The target is a bacterial polymerase nucleotidyl transferase domain-containing protein.

Target sequence: MSIMSDMFKKAVLQKLQEHREALRQVYGVQSLILFGSVARSTANPTSNVDLFVTFAEPATFDQYMNLKFHLEDLLQCSVDLVTKGAVRPHIMPKIEREGVHAA

Starting binder sequence: MNRYPYITPEEARAIAIRLIRELGLEGAPIIEIQGALADLFRLKGKGPAQVPPEEIRAFVRARFARRDAVLDDLERR

Folding the sequences together gives this model.
Amino acid sequence: MSIMSDMFKKAVLQKLQEHREALRQVYGVQSLILFGSVARSTANPTSNVDLFVTFAEPATFDQYMNLKFHLEDLLQCSVDLVTKGAVRPHIMPKIEREGVHAA
Amino acid sequence: MNRYPYITPEEARAIAIRLIRELGLEGAPIIEIQGALADLFRLKGKGPAQVPPEEIRAFVRARFARRDAVLDDLERR
Repeated sequence: MSIMSDMFKKAVLQKLQEHREALRQVYGVQSLILFGSVARSTANPTSNVDLFVTFAEPATFDQYMNLKFHLEDLLQCSVDLVTKGAVRPHIMPKIEREGVHAA
Repeated sequence: MNRYPYITPEEARAIAIRLIRELGLEGAPIIEIQGALADLFRLKGKGPAQVPPEEIRAFVRARFARRDAVLDDLERR
């Protein structure tokens, strides 16, 4: 784990947490969990950011894409936005264990 | 605001349904495949009629191979 990777993780988390209210109120986000290489502090600034999202209400395509674009603008990185349907139930505890709740 | 002007949600859905069968993406939510298609066509600056089908398949395959690798790594831990 490098100092630069750990700094990147913290910067991502800080940005997401600072915008938590807008994510909830404007984009309908119920929860957002950072996982993958960024959460493990093995990523660099050119890495994709893996985020697991749940929405307060079922999202339309437009709502999903508007959130994705917003996160990419906010973080200045490519974002892979993973929804509940993508994750088999036994993997959810692992996302919770490895991941960091950001919103 | 239309940040993905090269493909409609309906076009993306139709293509996504076909790609699920062609690429074996039954575990991927259709909305995520639609998102990958919107990304592709925005990056290319042109719509599905102007992008070779092989390029569409390759892009989506690579995107979901990466995503599946991340999820598989979690499963192993």

All structures here, and the direction of every change in binding, come from computational prediction and have not been checked by measurement.

In the first round, I31→Y together with R42→A is predicted to weaken binding. In the binder's second helix, tyrosine keeps the isoleucine's contacts with target F61 and Y64 and extends to A59 and T83, while alanine gives up the arginine's contact with target F69. Binder Y4 also loses its hydrogen bond to target D62. These losses may outweigh the larger ring's reach and the salt bridges that form elsewhere.

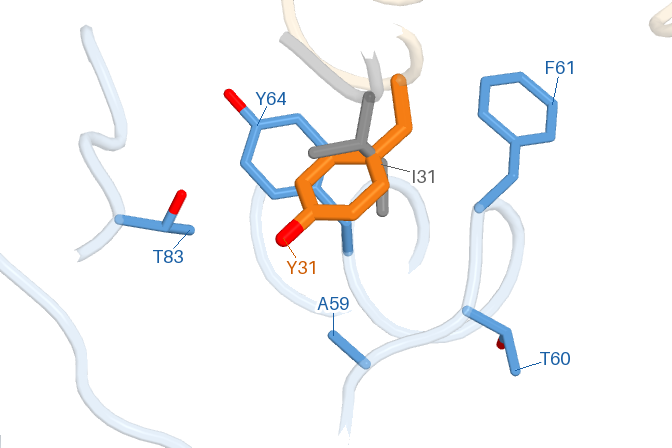
I31→Y beside target A59, F61, Y64 and T83, with the old side chain gray, the new one orange and target residues blue. These views use one predicted model apiece and draw its polar contacts as dashes; the text goes by what most predictions agree on, which may be fewer bonds.

The binder bearing R67→M and R76→L is expected to hold the target less well than the best design so far, still the starting one. Both edits remove positive charge from the third helix. Methionine keeps the contact with target V82 and lies against D80, whose charge it cannot complement. Position 76 only grazes target K94 either way, and binder L71 loses contact with target F35.

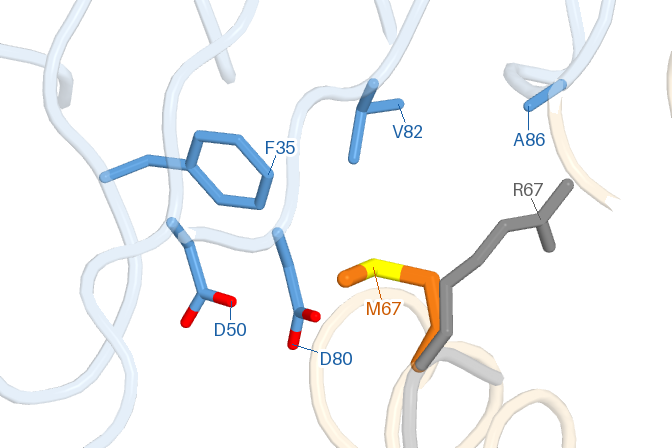
R67→M near target F35, D80 and V82.

Carrying R3→V and R77→Y, the binder is impaired in predicted binding. In the N-terminal loop, valine still meets target F69 but cannot replace the arginine's salt bridge to target D73. At the opposite end, tyrosine leaves target R40 and only brushes E98. Removing the like-charge pairing with R40 seems too little to offset the lost contacts.

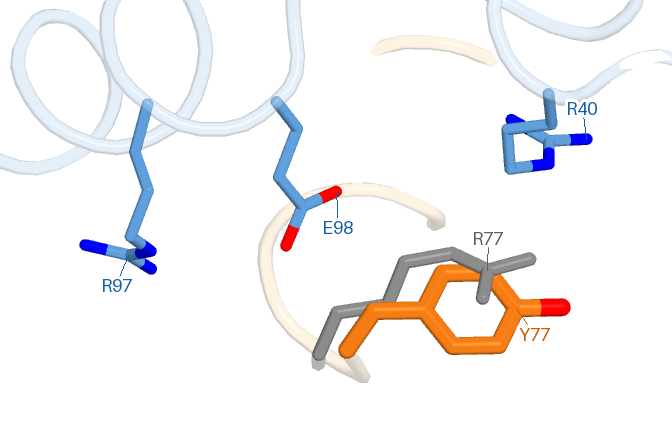
R77→Y near target R40 and E98.

The variant with Y4→F and P29→N is computed to be a weaker binder than the best design so far. Phenylalanine preserves the ring's contacts with target F61, M65 and F69 but lacks the hydroxyl to hydrogen-bond with D62. In the loop before the second helix, asparagine trades the proline's fit against target G85 and A86 for a hydrogen bond to T83. Either change could carry the cost.

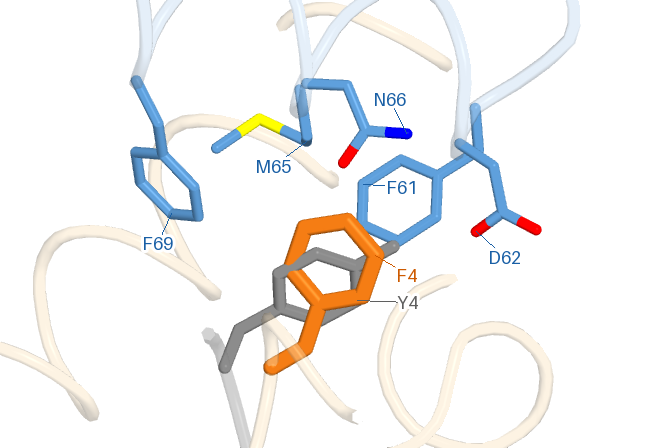
Y4→F among target F61, D62, M65 and F69.

With R67→K and E75→M in place, modelled binding is weaker. Lysine slips off target V82 and hardly reaches D80 or L81. Near the end of the third helix, methionine remains against target H90 and I91 but loses the glutamate's salt bridge to R88, its hydrogen bond to H90 and a backbone hydrogen bond with K94. This basic patch appears to want more than nonpolar contact.

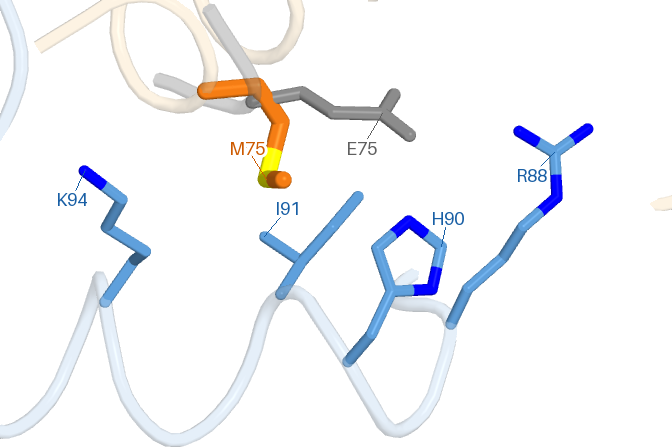
E75→M beside target R88, H90, I91 and K94.

Pairing E32→S with E75→D also lowers predicted binding. In the second helix, E32 lies against target Y64 and hydrogen-bonds to T83, including its backbone, whereas the short serine scarcely reaches either. Aspartate at 75 keeps the hydrogen bond to target H90 and exchanges a salt bridge with R88 for one with K94. Since it preserves much of the glutamate's role, position 32 is the likelier source of the loss.

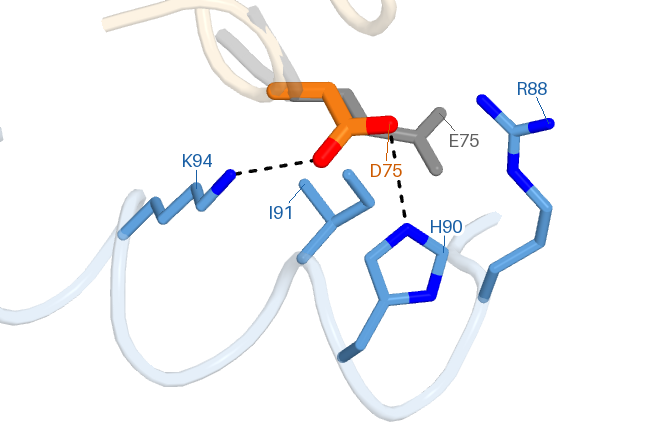
E75→D beside target R88, H90, I91 and K94.

The binder bearing I15→L and A28→Q is predicted to grip the target better than the starting design, and both edits are carried forward. Position 15, in the first helix, has no lasting target contact before or after, and the loop glutamine only skims target A86. Elsewhere, binder R67 settles against target D80 and forms a salt bridge. The edited residues' own contacts do not explain the gain, which may be indirect.

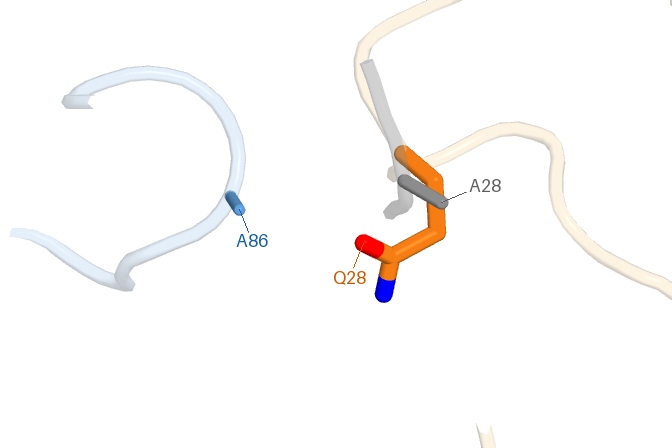
A28→Q near target A86.

Carrying P29→A and E32→N, the binder falls below the new best design in computed binding. Alanine touches target G85 but no longer A86. Asparagine retains a hydrogen bond to target T83 but loses the bond to its backbone and the contact with Y64. Both replacements are smaller and plausibly leave this part of the interface less well filled.

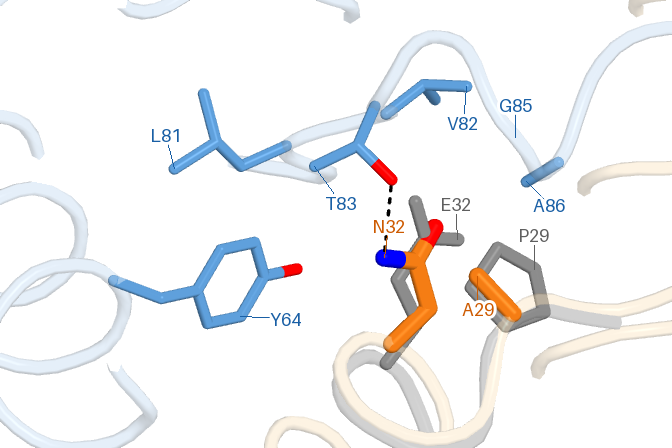
E32→N and P29→A near target Y64, T83, G85 and A86.

Built from the best design so far, the variant with P29→Y and E75→V is predicted to be much the weaker binder. Tyrosine meets target A86 but not G85, and valine keeps I91 while losing the hydrogen bonds with target H90 and K94. Binder I31 also parts from target F61, and binder L74 from target I91, suggesting a disturbance that spreads beyond the edited sites.

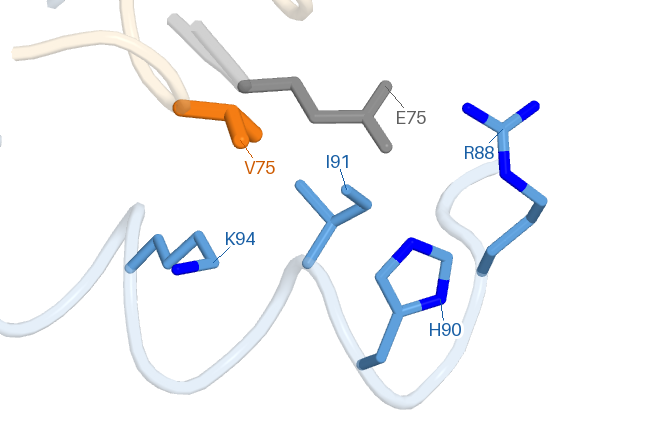
E75→V beside target H90, I91 and K94.

With R67→K and L74→Q in place, binding is expected to be weaker than for the best design so far. Lysine stays against target V82 but loses the salt bridge to D80 despite its positive charge. In the third helix, glutamine keeps the leucine's contacts with target I91 and I95, loses K94, reaches F35 and hydrogen-bonds to E98. Placing an amide among such hydrophobic neighbours may cost more than that bond returns.

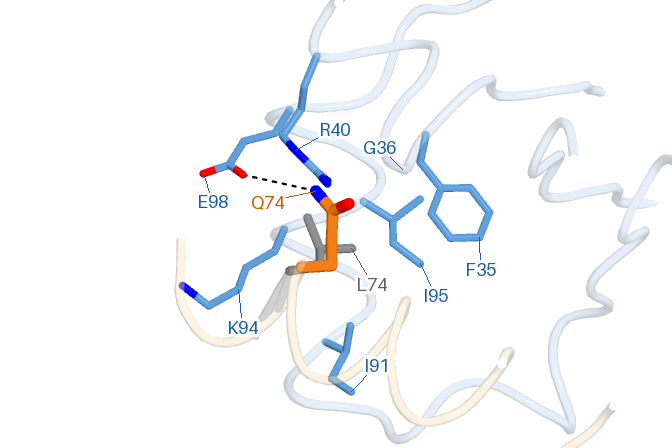
L74→Q among target F35, I91, K94, I95 and E98.

Combining E32→D with E75→D sharply weakens predicted binding. The variant cannot be placed reliably on the target, so its contacts are unknown. Each edit keeps the charge but shortens the side chain by a methylene group. The glutamates' reach toward target T83 and H90 may therefore matter, although aspartate at 75 did reach H90 in an earlier round.

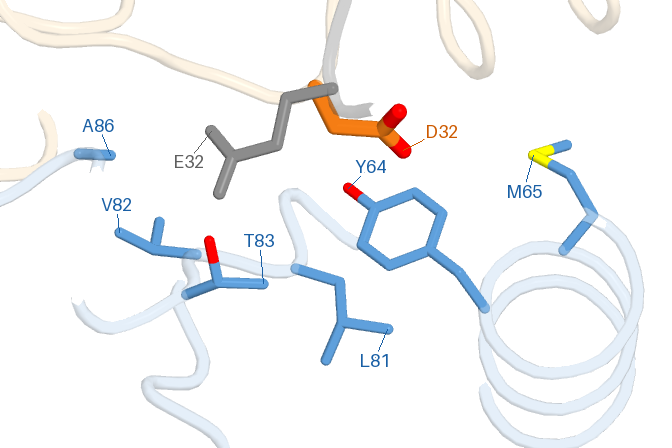
E32→D near target Y64 and T83, with the variant laid onto the earlier design's pose.

The binder bearing I20→R and G27→Q is modelled to bind better than the best design so far, and it takes that place. Position 20, in the first helix, makes no persistent target contact with either residue. The loop glycine lay at the edge of target G85, and glutamine extends this faint contact to A86 and R88. Such marginal contacts hardly account for the gain, and an effect on the binder's own conformation is possible.

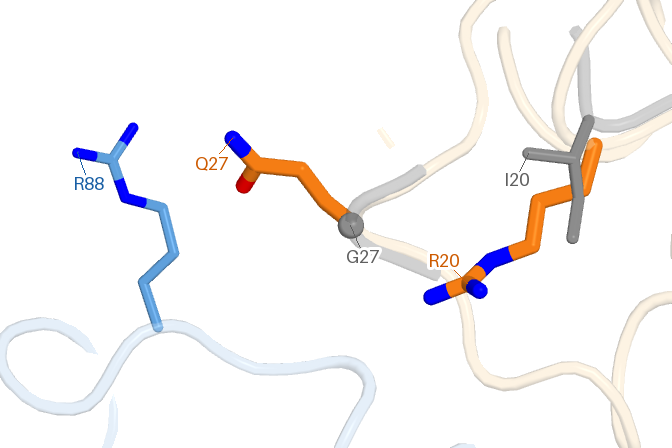
G27→Q and I20→R, shown with target R88.

Carrying E32→Y and L71→R, the binder is severely impaired in predicted binding. Tyrosine abandons target Y64 and T83 for V82, A86 and a hydrogen bond to D80. In the third helix, arginine gives up the leucine's hydrophobic contact with target F35, meets I91 and brings its positive charge close to target R88. Lost anchoring and charge repulsion could both contribute.

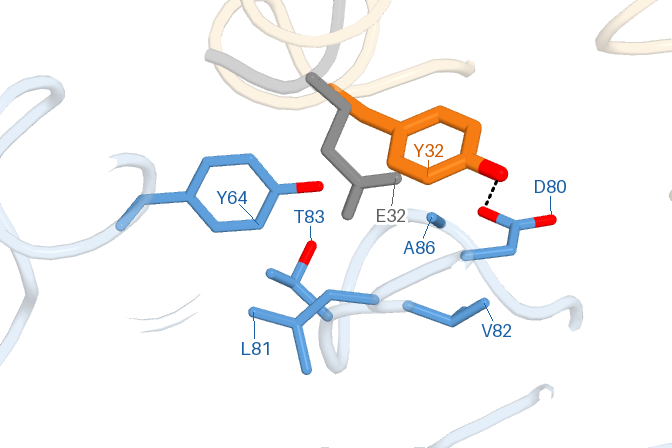
E32→Y among target Y64, D80, V82, T83 and A86.

The variant with P29→R and R77→Q is computed to be a far weaker binder than the best design so far. Arginine keeps the contacts with target G85 and A86 and adds a hydrogen bond to T83. Glutamine leaves target R40 and E98, making a backbone hydrogen bond with K94. These contacts do not readily explain so large a fall. Every replacement of P29 has accompanied a predicted loss, so its rigid ring may help shape the loop.

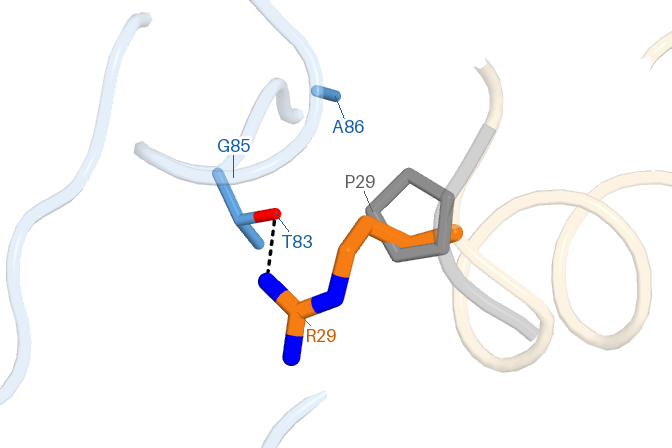
P29→R beside target T83, G85 and A86.

With R3→Y and R67→W in place, predicted binding is far weaker. Tyrosine rests against target N66 and F69, and tryptophan against target F35, V82 and V87, but the arginines' salt bridges to target D73 and D80 are gone. Binder L71 also loses target F35, perhaps displaced by the bulky indole. Aromatic surface appears a poor substitute for these charge pairs.

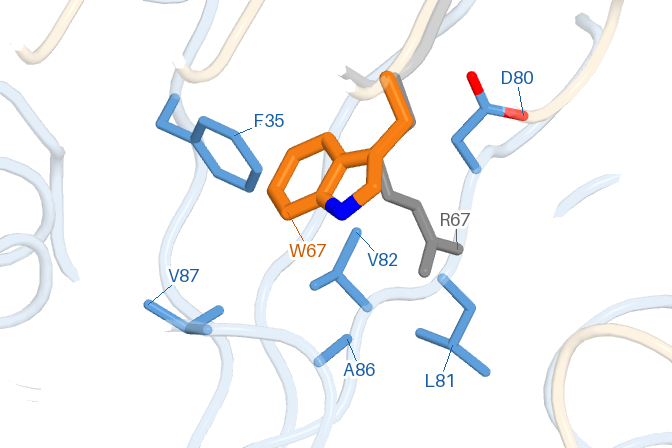
R67→W among target F35, D80, V82 and V87.

Introducing R3→K with Y4→K is expected to weaken binding. Neither lysine holds a stable contact, so the N-terminal loop loses its salt bridge to target D73, its hydrogen bond to D62 and its cover of F61, M65 and F69. Positive charge alone seems unable to hold the loop on this partly hydrophobic surface.

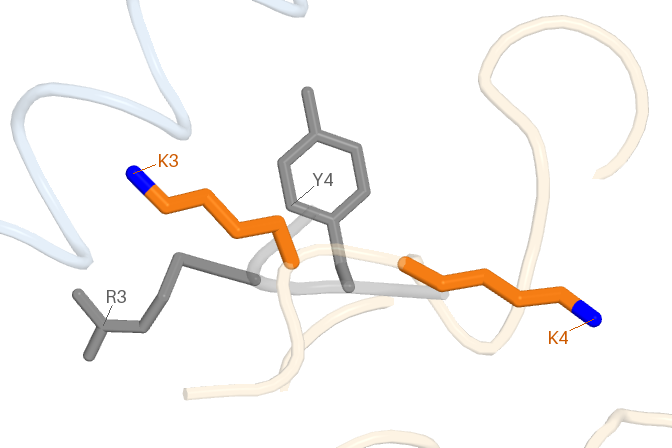
Y4→K and R3→K, with the old binder laid onto the new pose and no target residue close enough to be drawn.

The binder bearing I31→K and R77→L is predicted to bind about as well as the best design so far, which stays unchanged. Lysine keeps the contacts with target F61 and Y64, presumably through its aliphatic stem, adds T60 and hydrogen-bonds to the backbone of A59. Leucine stays against target E98 and leaves the like-charged R40. Both positions may tolerate change, or opposing effects may cancel.

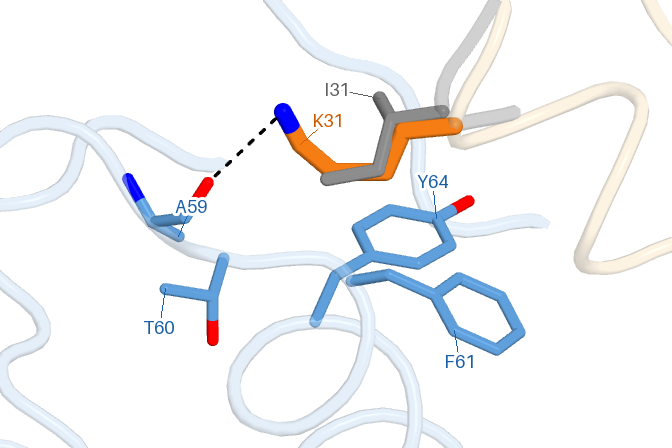
I31→K beside target A59, T60, F61 and Y64.

Carrying R3→I and Q28→A, the binder suffers a large drop in modelled binding. Isoleucine spreads over target M65, N66 and F69 but forfeits the salt bridge to target D73. Alanine undoes an earlier edit and loses the faint contact with target A86. Binder Y4 also leaves target F69, and binder R67 loses its salt bridge to target D80, so the cost may be shared among several sites.

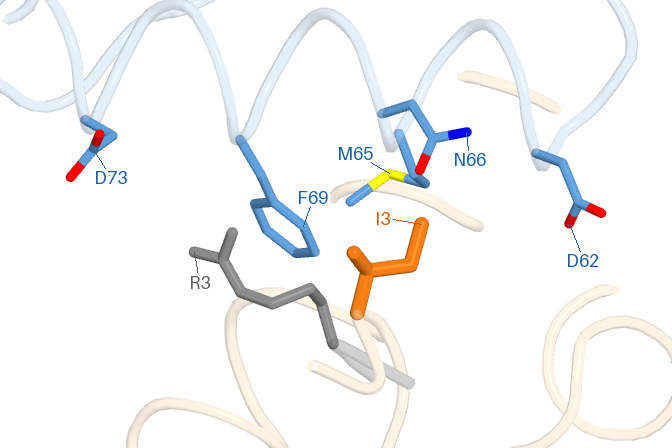
R3→I near target M65, N66, F69 and D73.

The variant with M1→S and G35→A is predicted to be a stronger binder than the best design so far, and both edits are kept. Position 1 makes no sustained target contact either way. In the second helix, glycine only grazed target F61, Y64 and M65, whereas alanine sets a methyl group against Y64 and should also favor the helix. Binder R67 gains a hydrogen bond to the backbone of target L81 and binder V70 meets target D50, while binder R42 loses a salt bridge to target E72. Alanine is the more plausible contributor, though it is not tested alone.

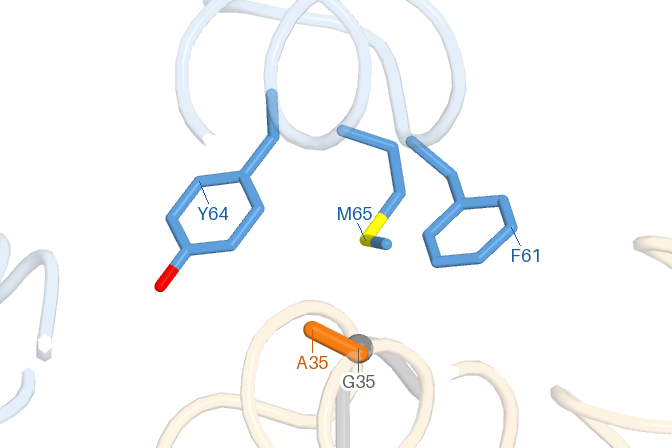
G35→A beside target F61, Y64 and M65.

This design is the best overall, with a confidently modelled interface and far better predicted binding than the start. It carries M1→S, I15→L, I20→R, G27→Q, A28→Q and G35→A.

Final binder sequence: SNRYPYITPEEARALAIRLRRELGLEQQPIIEIQAALADLFRLKGKGPAQVPPEEIRAFVRARFARRDAVLDDLERR

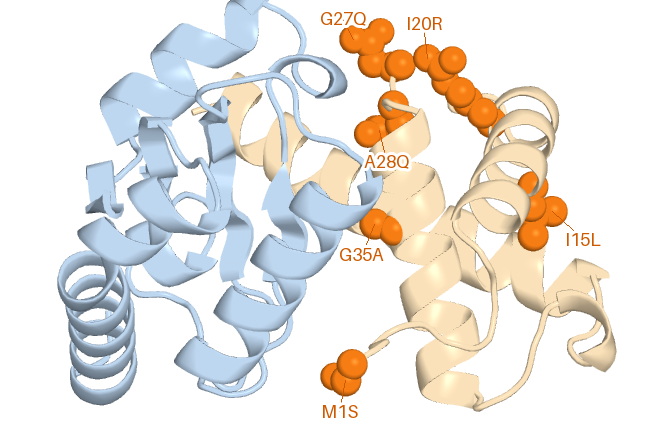
The final complex, with the target pale blue, the binder pale orange and side chains that differ from the start as orange spheres.

The predictions favor a binder that covers the target's hydrophobic patches and meets the polar groups around them, although the paired edits make each single-position preference an inference. On the target helix bearing F61, Y64, M65 and F69, they favor tyrosine at binder position 4, for its ring and its hydrogen bond to target D62, and a small methyl group at 35. Position 31 suits isoleucine and may accept lysine. Around target T83 to A86, they favor proline at 29 and a full-length glutamate at 32. Along the binder's third helix, leucines at 71 and 74 suit target F35, I91 and I95, and glutamate at 75 suits target H90 and K94. Arginines at binder positions 3 and 67 pair with target D73 and D80, while binder D39, R66 and D73, never edited, form salt bridges with target K68, D50 and R40, respectively.

The predictions disfavor exchanging the charge pairs at 3 and 67 for hydrophobic bulk, shortening the glutamates, replacing the loop proline or putting polar groups in place of the leucines. Even swaps that conserve charge, such as arginine to lysine, accompany predicted losses. The predicted gains come from leaving the established contacts intact and editing positions at the rim of the interface or away from it.